Client: The target is a DUF960 domain-containing protein from Enterococcus, possibly just one domain of it.

Target sequence: MFDNSQKRYVTRGVNTQISHQIQLACWRLIDRENQLDNELDYLQIFEFEVLTPRHLAIIHRQEEPERINRIIIELIECTILDTEKLWVIDDGSTQTMLLPEEY

Starting nanobody, numbered sequentially: QVQLQESGGGLVQAGGSLRLSCAASGNLSSFKVVGWYRQAPGKERELVASITSDGSTNYADSVKGRFTISRDNAKNTVYLQMNSLKPEDTAVYYCAAKRASRFPRLYRNPNAWRYWGQGTQVTVSS

The predicted pose of the binder on its target:
Amino acid sequence: MFDNSQKRYVTRGVNTQISHQIQLACWRLIDRENQLDNELDYLQIFEFEVLTPRHLAIIHRQEEPERINRIIIELIECTILDTEKLWVIDDGSTQTMLLPEEY
Amino acid sequence: QVQLQESGGGLVQAGGSLRLSCAASGNLSSFKVVGWYRQAPGKERELVASITSDGSTNYADSVKGRFTISRDNAKNTVYLQMNSLKPEDTAVYYCAAKRASRFPRLYRNPNAWRYWGQGTQVTVSS
Repeated sequence: MFDNSQKRYVTRGVNTQISHQIQLACWRLIDRENQLDNELDYLQIFEFEVLTPRHLAIIHRQEEPERINRIIIELIECTILDTEKLWVIDDGSTQTMLLPEEY
Repeated sequence: QVQLQESGGGLVQAGGSLRLSCAASGNLSSFKVVGWYRQAPGKERELVASITSDGSTNYADSVKGRFTISRDNAKNTVYLQMNSLKPEDTAVYYCAAKRASRFPRLYRNPNAWRYWGQGTQVTVSS
């Protein structure tokens, strides 16, 4: 799952609602699990909690095997985050970052 | 740990019927969803039907009204009754199972399923 040879896509909805910094943080969380050789599910779930104007908690979850991790990142100025949830899906040929309602 | 084994495939004339069975080696009730996929030559796998542990069913538009999925937990078996068969139904049919069921609209993605049978061939002649 999430093989480096697959192409990665981000939907228009994600690009308009979620700043690139946050998108990259989510991709890095997936890539970190791969680097650690941890088993990845096809569905990677991200939930966002703004802690302060400069700090965002990202909850990274998957269903099987069940895993939940939480990190805090420091936001750069002019960060956009208009949603609380984000998915990344591996469909066997591509990896797509999307809003749950776009599926 | 869990093994799924399909049976009931074969050659049938158009308009005919077949009943596929999927036997589970473990406790079938431990799976939230069981489903049937098919793969025709040169095509991607497609979800044909699914049934949840509470009995809710879902069907591909191409098979609605012709196919029926059912579940017998006492026999650890899931069935696919296929009626009014068409040549387009020719494919290898796979049984699949998963333990989580939170996002039903994702079941069309074959990567959503953890357990797979080996497949049974269904051939519908014209």

Consultant: All the structures and binding effects here come from computation, with nothing measured.

Client: The first variant changes the binder's CDR3 loop, with F to V at position 103 and N to Y at position 111. F103 packs against target L43, I45, E63 and W87, while N111 touches target M1 and Y42 and hydrogen-bonds to the D90 backbone. Is this a predicted improvement?

Consultant: No, a large regression, with no reliable bound structure. Valine may underfill the hydrophobic patch, or tyrosine may crowd its site, but the effects cannot be separated.

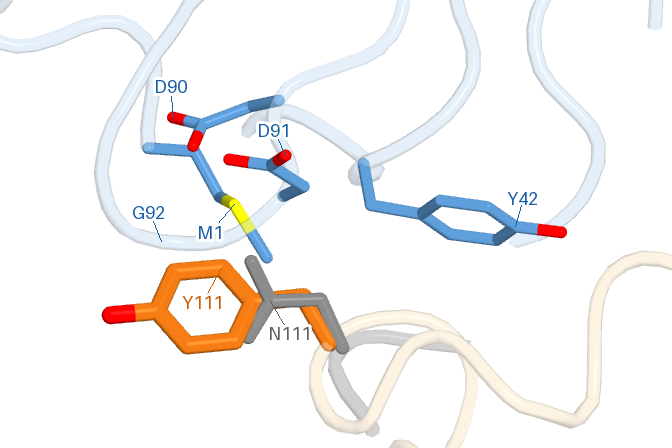
N to Y at position 111 near target M1, Y42, D90, D91 and G92, with the old side chain gray, the new one orange and target residues blue. Only one of the repeated predictions is pictured each time, with dashes for its possible hydrogen bonds; the discussion ignores those that don't recur across predictions.

Client: Does F to P at position 103, with A to F at position 112, reduce the predicted hold? Binder A112, also in CDR3, rests against target Y42.

Consultant: Yes, greatly, and the binding mode becomes uncertain. Proline removes the aromatic ring and constrains the backbone, while phenylalanine needs far more room than alanine. Either could be responsible.

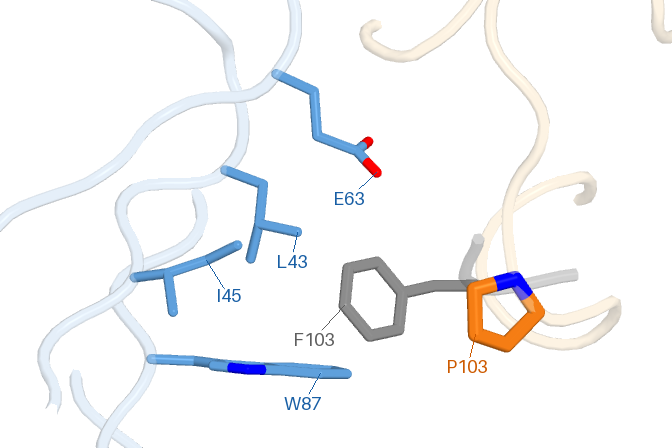
F to P at position 103, overlaid on the earlier pose, with target L43, I45, E63 and W87.

Client: Take R to T at position 102 and R to F at position 114, both in CDR3. R102 sits near the like charge of target R61. R114 forms salt bridges with target E39 and D41, packs against E64 and hydrogen-bonds to its backbone. Does predicted affinity go up or down?

Consultant: Far down, with no dependable placement. Phenylalanine cannot form those salt bridges, a plausible cost, though threonine may contribute.

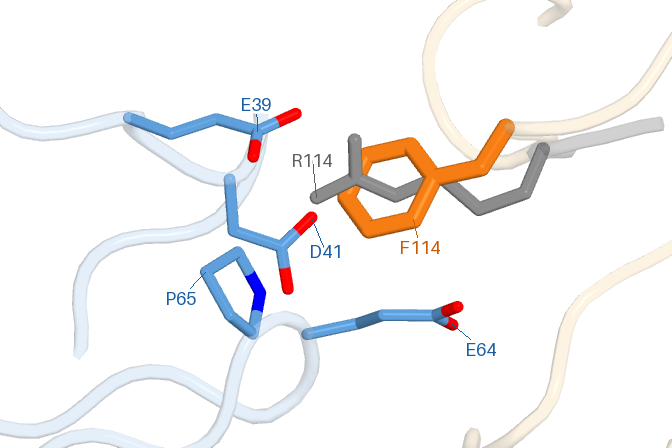
R to F at position 114, with target E39, D41, E64 and P65.

Client: Is R to N at position 102, again removing the charge beside target R61, an improvement?

Consultant: No, predicted binding is neither better nor worse, so the starting design remains the reference, our best so far. Asparagine hydrogen-bonds to target E63, but neither that bond nor the lost repulsion brings a clear benefit.

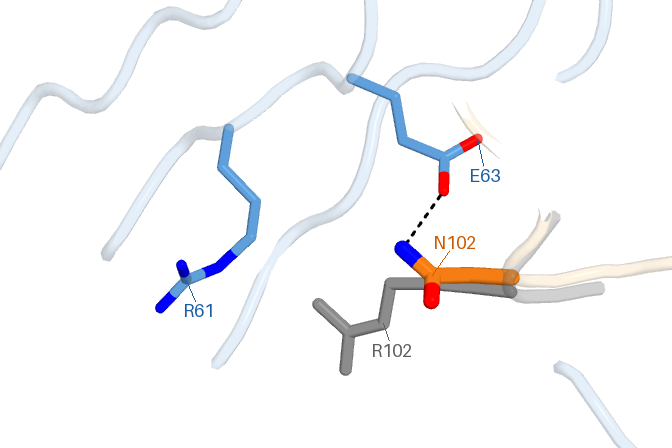
R to N at position 102, with target R61 and E63.

Client: Consider F to Y at position 103, on the hydrophobic patch, and R to K at position 114, among the target's acidic residues. Is the modelled hold reduced?

Consultant: No, it becomes firmer, and this variant is the new reference. Tyrosine keeps the packing against target L43, I45, E63 and W87. Lysine keeps the D41 salt bridge and the E64 contacts, though not the E39 bridge. Ring and charge are preserved, but the contacts do not explain the gain or assign it to either substitution.

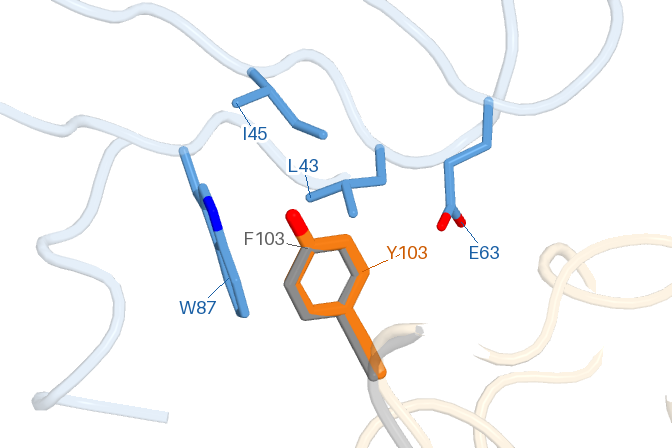
F to Y at position 103, with target L43, I45, E63 and W87.

Client: Which way does A to I at position 112, against target Y42, push affinity?

Consultant: Sharply down in the prediction, leaving no trustworthy complex. This substitution stands alone, so it suggests that the site has little room for a larger, branched side chain. Crowding could also explain the earlier variant with phenylalanine here.

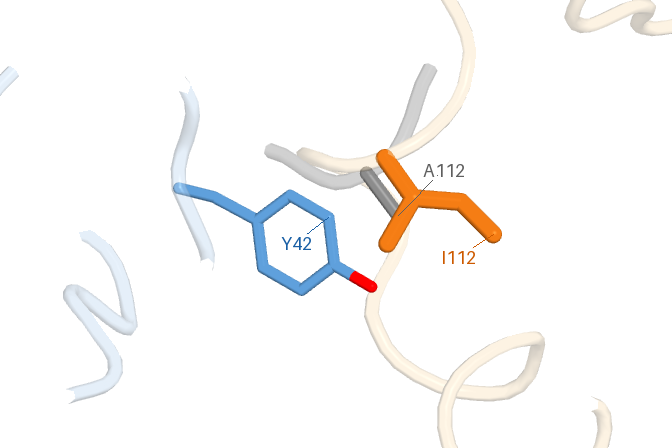
A to I at position 112, with target Y42.

Client: Binder Y115 in CDR3 only grazes target E64. Does Y to N at position 115 improve binding?

Consultant: No, the prediction is about level. Asparagine makes no lasting target contact. Binder A100 gains packing against target E64, while binder K114 loses its hydrogen bond to that residue's backbone. The tyrosine seems peripheral, but it stays.

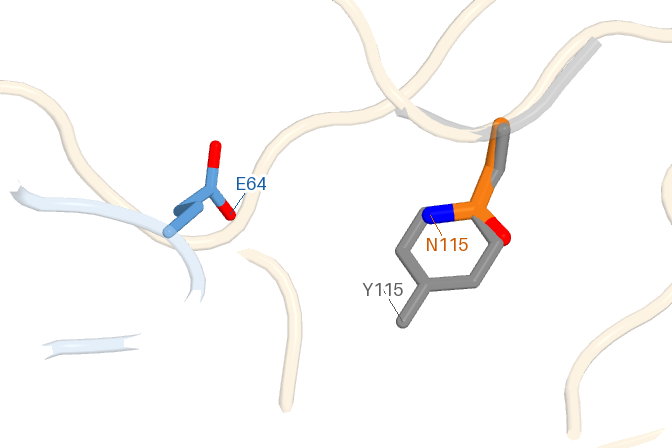
Y to N at position 115, with target E64.

Client: Next come K to N at position 98 and L to F at position 106, both in CDR3. K98 brushes target E63 and E64, and L106 nestles among target Y42, L43, W87 and Y103. Does the hold weaken?

Consultant: Yes, the predicted hold is much weaker, and no convincing pose emerges. One substitution removes a positive charge near two glutamates and the other enlarges a packed side chain. This variant cannot say which matters.

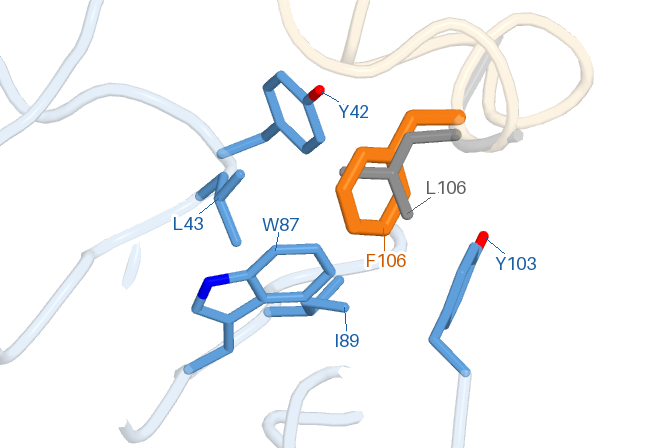
L to F at position 106, with target Y42, L43, W87, I89 and Y103.

Client: What about R to Y at position 105 with R to E at position 108, also in CDR3? R105 lies against target W87 and Y103 and hydrogen-bonds to the target's P100 backbone. R108 has no persistent contact. Up or down?

Consultant: Down, as modelled. Y105 trades those contacts for a backbone hydrogen bond to target Y103, and E108 stays unengaged. Binder S101 gains a hydrogen bond to target E63, but binder R99, A100 and L106 lose contacts with target E64, E63 and W87, respectively. The loop may sit less well without R105, although added negative charge near an acidic surface could also hurt.

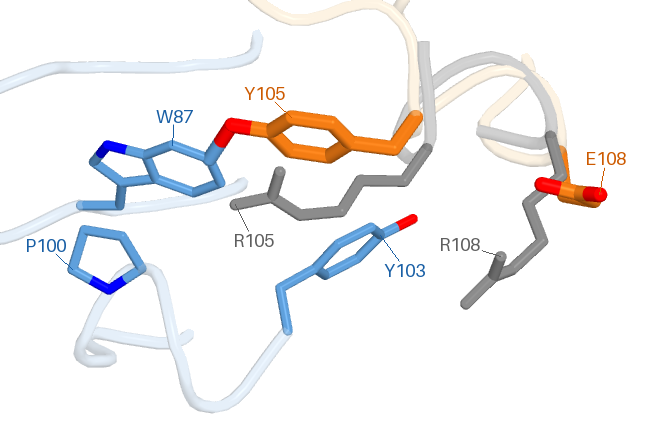
R to Y at position 105 and R to E at position 108, with target W87, P100 and Y103.

Client: Binder N109 in CDR3 hydrogen-bonds to the target's D90 backbone and touches D91. Is N to M at position 109 an improvement?

Consultant: Yes, a predicted improvement, and it joins the reference. Methionine gives up the hydrogen bond but packs against target Y42, I89, D91 and Y103, while binder R105 loses its contact with that last tyrosine. A flexible, nonpolar chain probably gains more from covering this hydrophobic surface than asparagine gains from its bond.

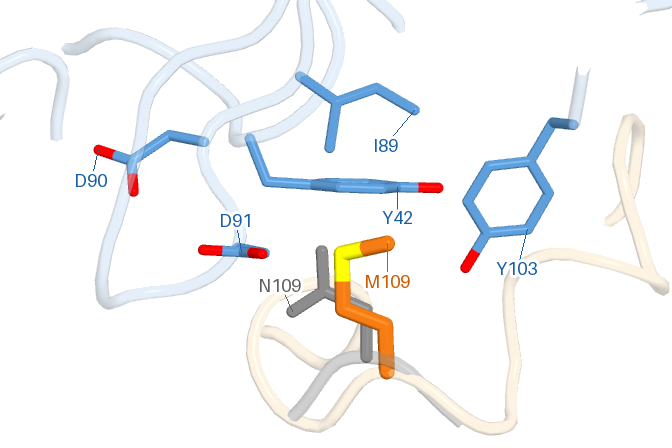
N to M at position 109, with target Y42, I89, D90, D91 and Y103.

Client: Does L to F at position 106, now alone, loosen the hold? The leucine still touches target Y42, L43, W87 and Y103.

Consultant: No, the computed hold is essentially unaffected, and leucine stays. Phenylalanine keeps those partners and adds target I89. Binder R105 regains target Y103, and binder N111 swaps target Y42 for D91. The ring fits here, which casts suspicion on the earlier K to N at position 98, though the reference has since changed.

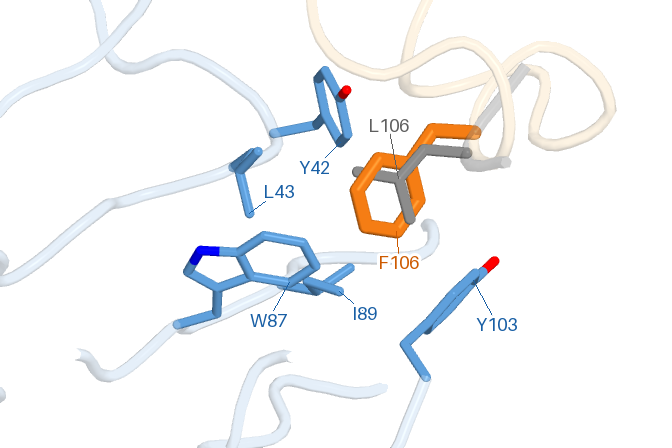
L to F at position 106, with target Y42, L43, W87, I89 and Y103.

Client: Where does affinity go with Y to R at position 103 and R to Y at position 105? Binder Y103 covers target L43, I45, E63 and W87, and R105 contacts target W87 and the P100 backbone.

Consultant: Predicted affinity falls steeply, with no credible binding mode. Arginine may suit the hydrophobic patch poorly, and tyrosine at 105 already features in a weaker variant. Both could contribute.

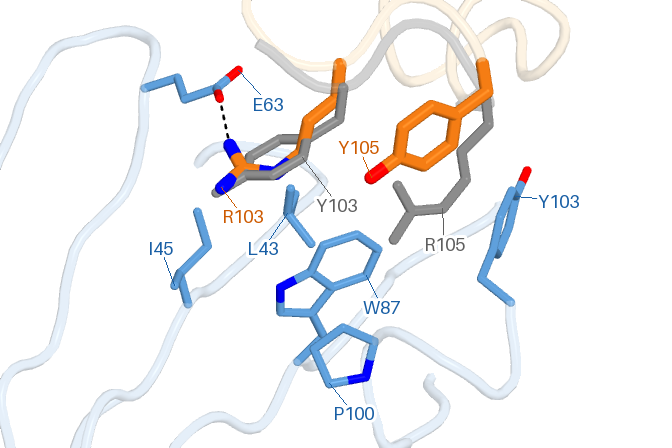
Y to R at position 103 and R to Y at position 105, with target L43, I45, E63, W87, P100 and Y103.

Client: Is K to Y at position 98, at the edge of target E63 and E64, an improvement when paired with Y to W at position 103, on the hydrophobic patch?

Consultant: No, a large predicted regression, and the pose is unresolved. Tryptophan may be too bulky, but this variant also removes K98, so I cannot blame the larger ring alone.

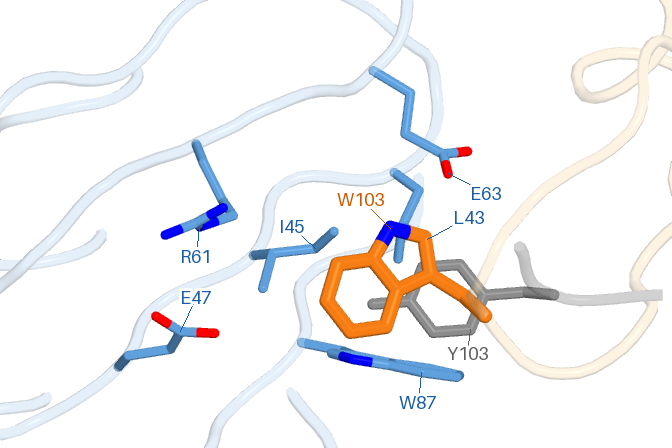
Y to W at position 103, with target L43, I45, E47, R61, E63 and W87.

Client: Binder N111 touches target M1 and Y42 and bonds to the D90 backbone. Does N to S at position 111 reduce the hold?

Consultant: No, the modelled hold is much the same, and asparagine is retained. Serine keeps the hydrogen bond and touches target D91 instead of M1 and Y42. A small polar residue that makes this bond seems sufficient.

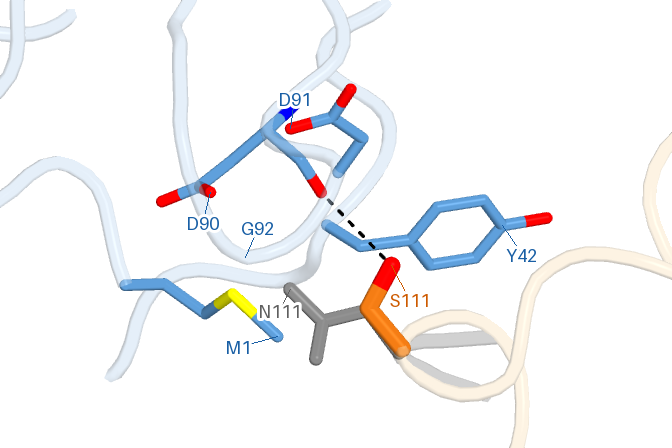
N to S at position 111, with target M1, Y42, D90, D91 and G92.

Client: Take R to T at position 99 with R to N at position 102. R99, in CDR3, packs against target E64 and makes a backbone hydrogen bond to it, while R102 remains near target R61. Does affinity rise or fall?

Consultant: It is predicted to rise, and both substitutions enter the reference. Threonine keeps the backbone bond and adds another hydrogen bond to target E64, and asparagine bonds to target E63. Binder K98 gains a salt bridge with E64, and binder A100 packs against it. Asparagine alone makes little difference in the starting design, so threonine or the combination probably helps, perhaps by settling the loop around the glutamates.

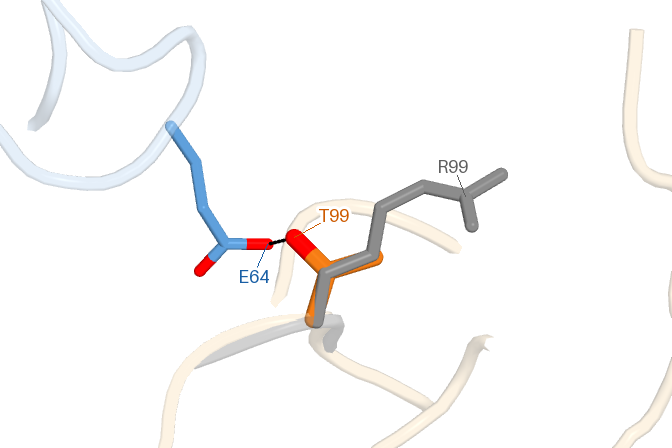
R to T at position 99, with target E64.

Client: Do R to M at position 105 and N to Y at position 111 improve binding? The old residues bond to the target backbone at P100 and D90, respectively, besides touching W87, M1 and Y42.

Consultant: No, the prediction is a large regression. M105 touches only target Y103, and Y111 lies against target M1, D91 and G92. Both hydrogen bonds vanish, and the new packing apparently cannot compensate, though each substitution's share is unknown.

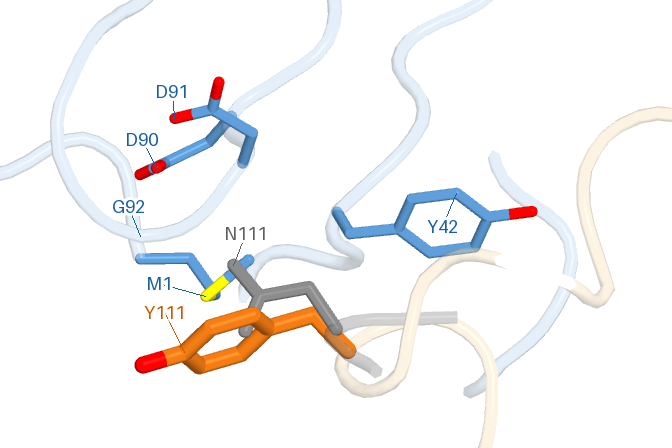
N to Y at position 111, with target M1, Y42, D90, D91 and G92.

Client: Binder F31 in CDR1 has no stable target contact. Does F to L at position 31 weaken the hold?

Consultant: No, the expected hold hardly changes, so the reference stands. Leucine also stays clear of the target, which probably explains the indifference. Binder N111 picks up a contact with target D91, without evident benefit.

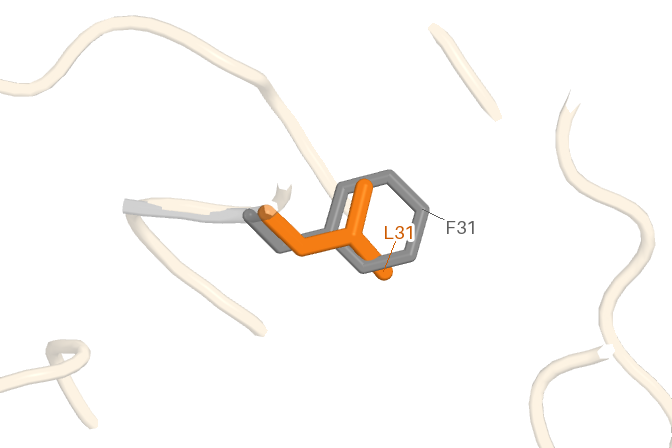
F to L at position 31, with no target residue close enough to draw.

Client: Binder R108 likewise lacks a regular partner. Does R to P at position 108 push affinity up or down?

Consultant: Up, by the prediction, making this the reference. Proline makes no steady contact either. Binder N111 gains target D91, but that also happens in level variants, so contacts do not explain the result. Proline might stiffen CDR3 in its binding shape.

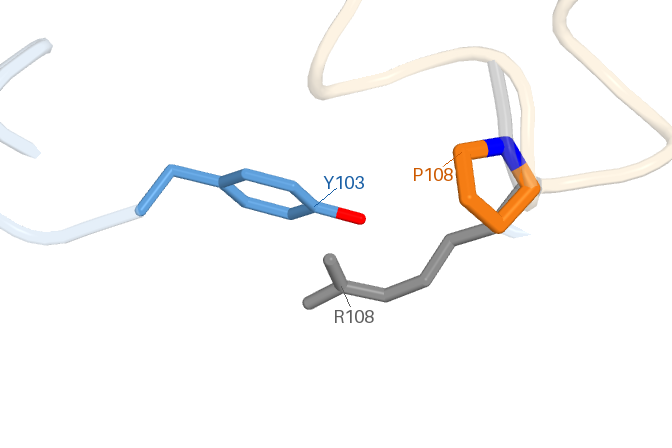
R to P at position 108, with target Y103.

Client: Is R to F at position 105 with A to K at position 112 an improvement? R105 meets target W87 and the P100 backbone, and A112 meets target Y42.

Consultant: No, predicted binding is far worse, with no well-defined complex. Phenylalanine lacks arginine's hydrogen-bonding side chain, and lysine may crowd position 112 as isoleucine seems to. Either could account for it.

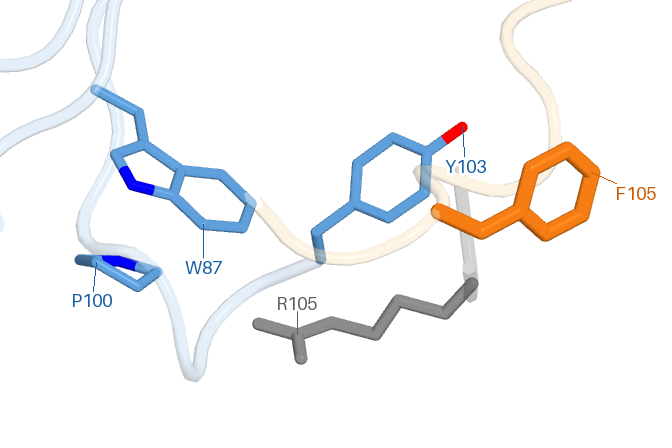
R to F at position 105, overlaid on the earlier pose, with target W87, P100 and Y103.

Client: Which design is best overall?

Consultant: The one combining R to T at position 99, R to N at position 102, F to Y at position 103, R to P at position 108, N to M at position 109 and R to K at position 114. It is predicted to bind far better than the start, with a confidently modelled interface.

Its sequence: QVQLQESGGGLVQAGGSLRLSCAASGNLSSFKVVGWYRQAPGKERELVASITSDGSTNYADSVKGRFTISRDNAKNTVYLQMNSLKPEDTAVYYCAAKTASNYPRLYPMPNAWKYWGQGTQVTVSS

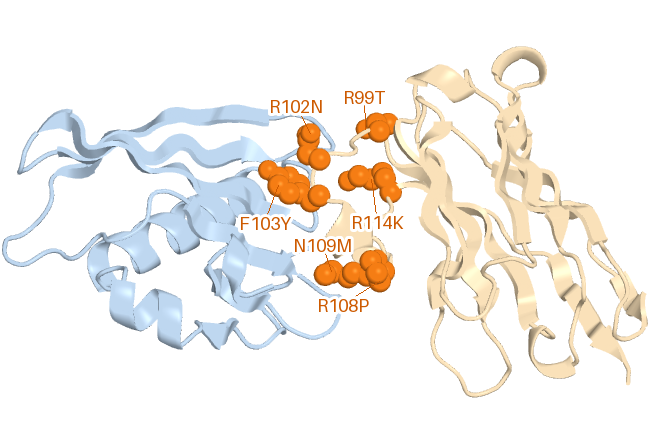
The whole final complex, with the target pale blue, the binder pale orange and the substituted side chains as orange spheres.

Client: What does this target want from a binder?

Consultant: The predictions favor a CDR3 that covers the hydrophobic surface around target Y42, L43, I45, W87 and I89. That means tyrosine or phenylalanine at binder position 103, leucine or phenylalanine at 106, methionine at 109 and a small alanine at 112. In the final model, the binder's tyrosine at 103 also hydrogen-bonds to target R61.

Around that core, they favor polar partners. Binder K98, T99 and N102 engage target E63 and E64, and K114 bridges to an acidic residue, target E39 in the final model. Binder R105 bonds to the target's P100 backbone, and asparagine or serine at 111 to its D90 backbone. Proline at 108 appears to help indirectly.

The clearest thing to avoid is bulk at 112. The predictions also discourage replacing K98 or R105, losing the charge at 114, placing tyrosine at 111, or straying from tyrosine and phenylalanine at 103, though those warnings all rest on paired substitutions.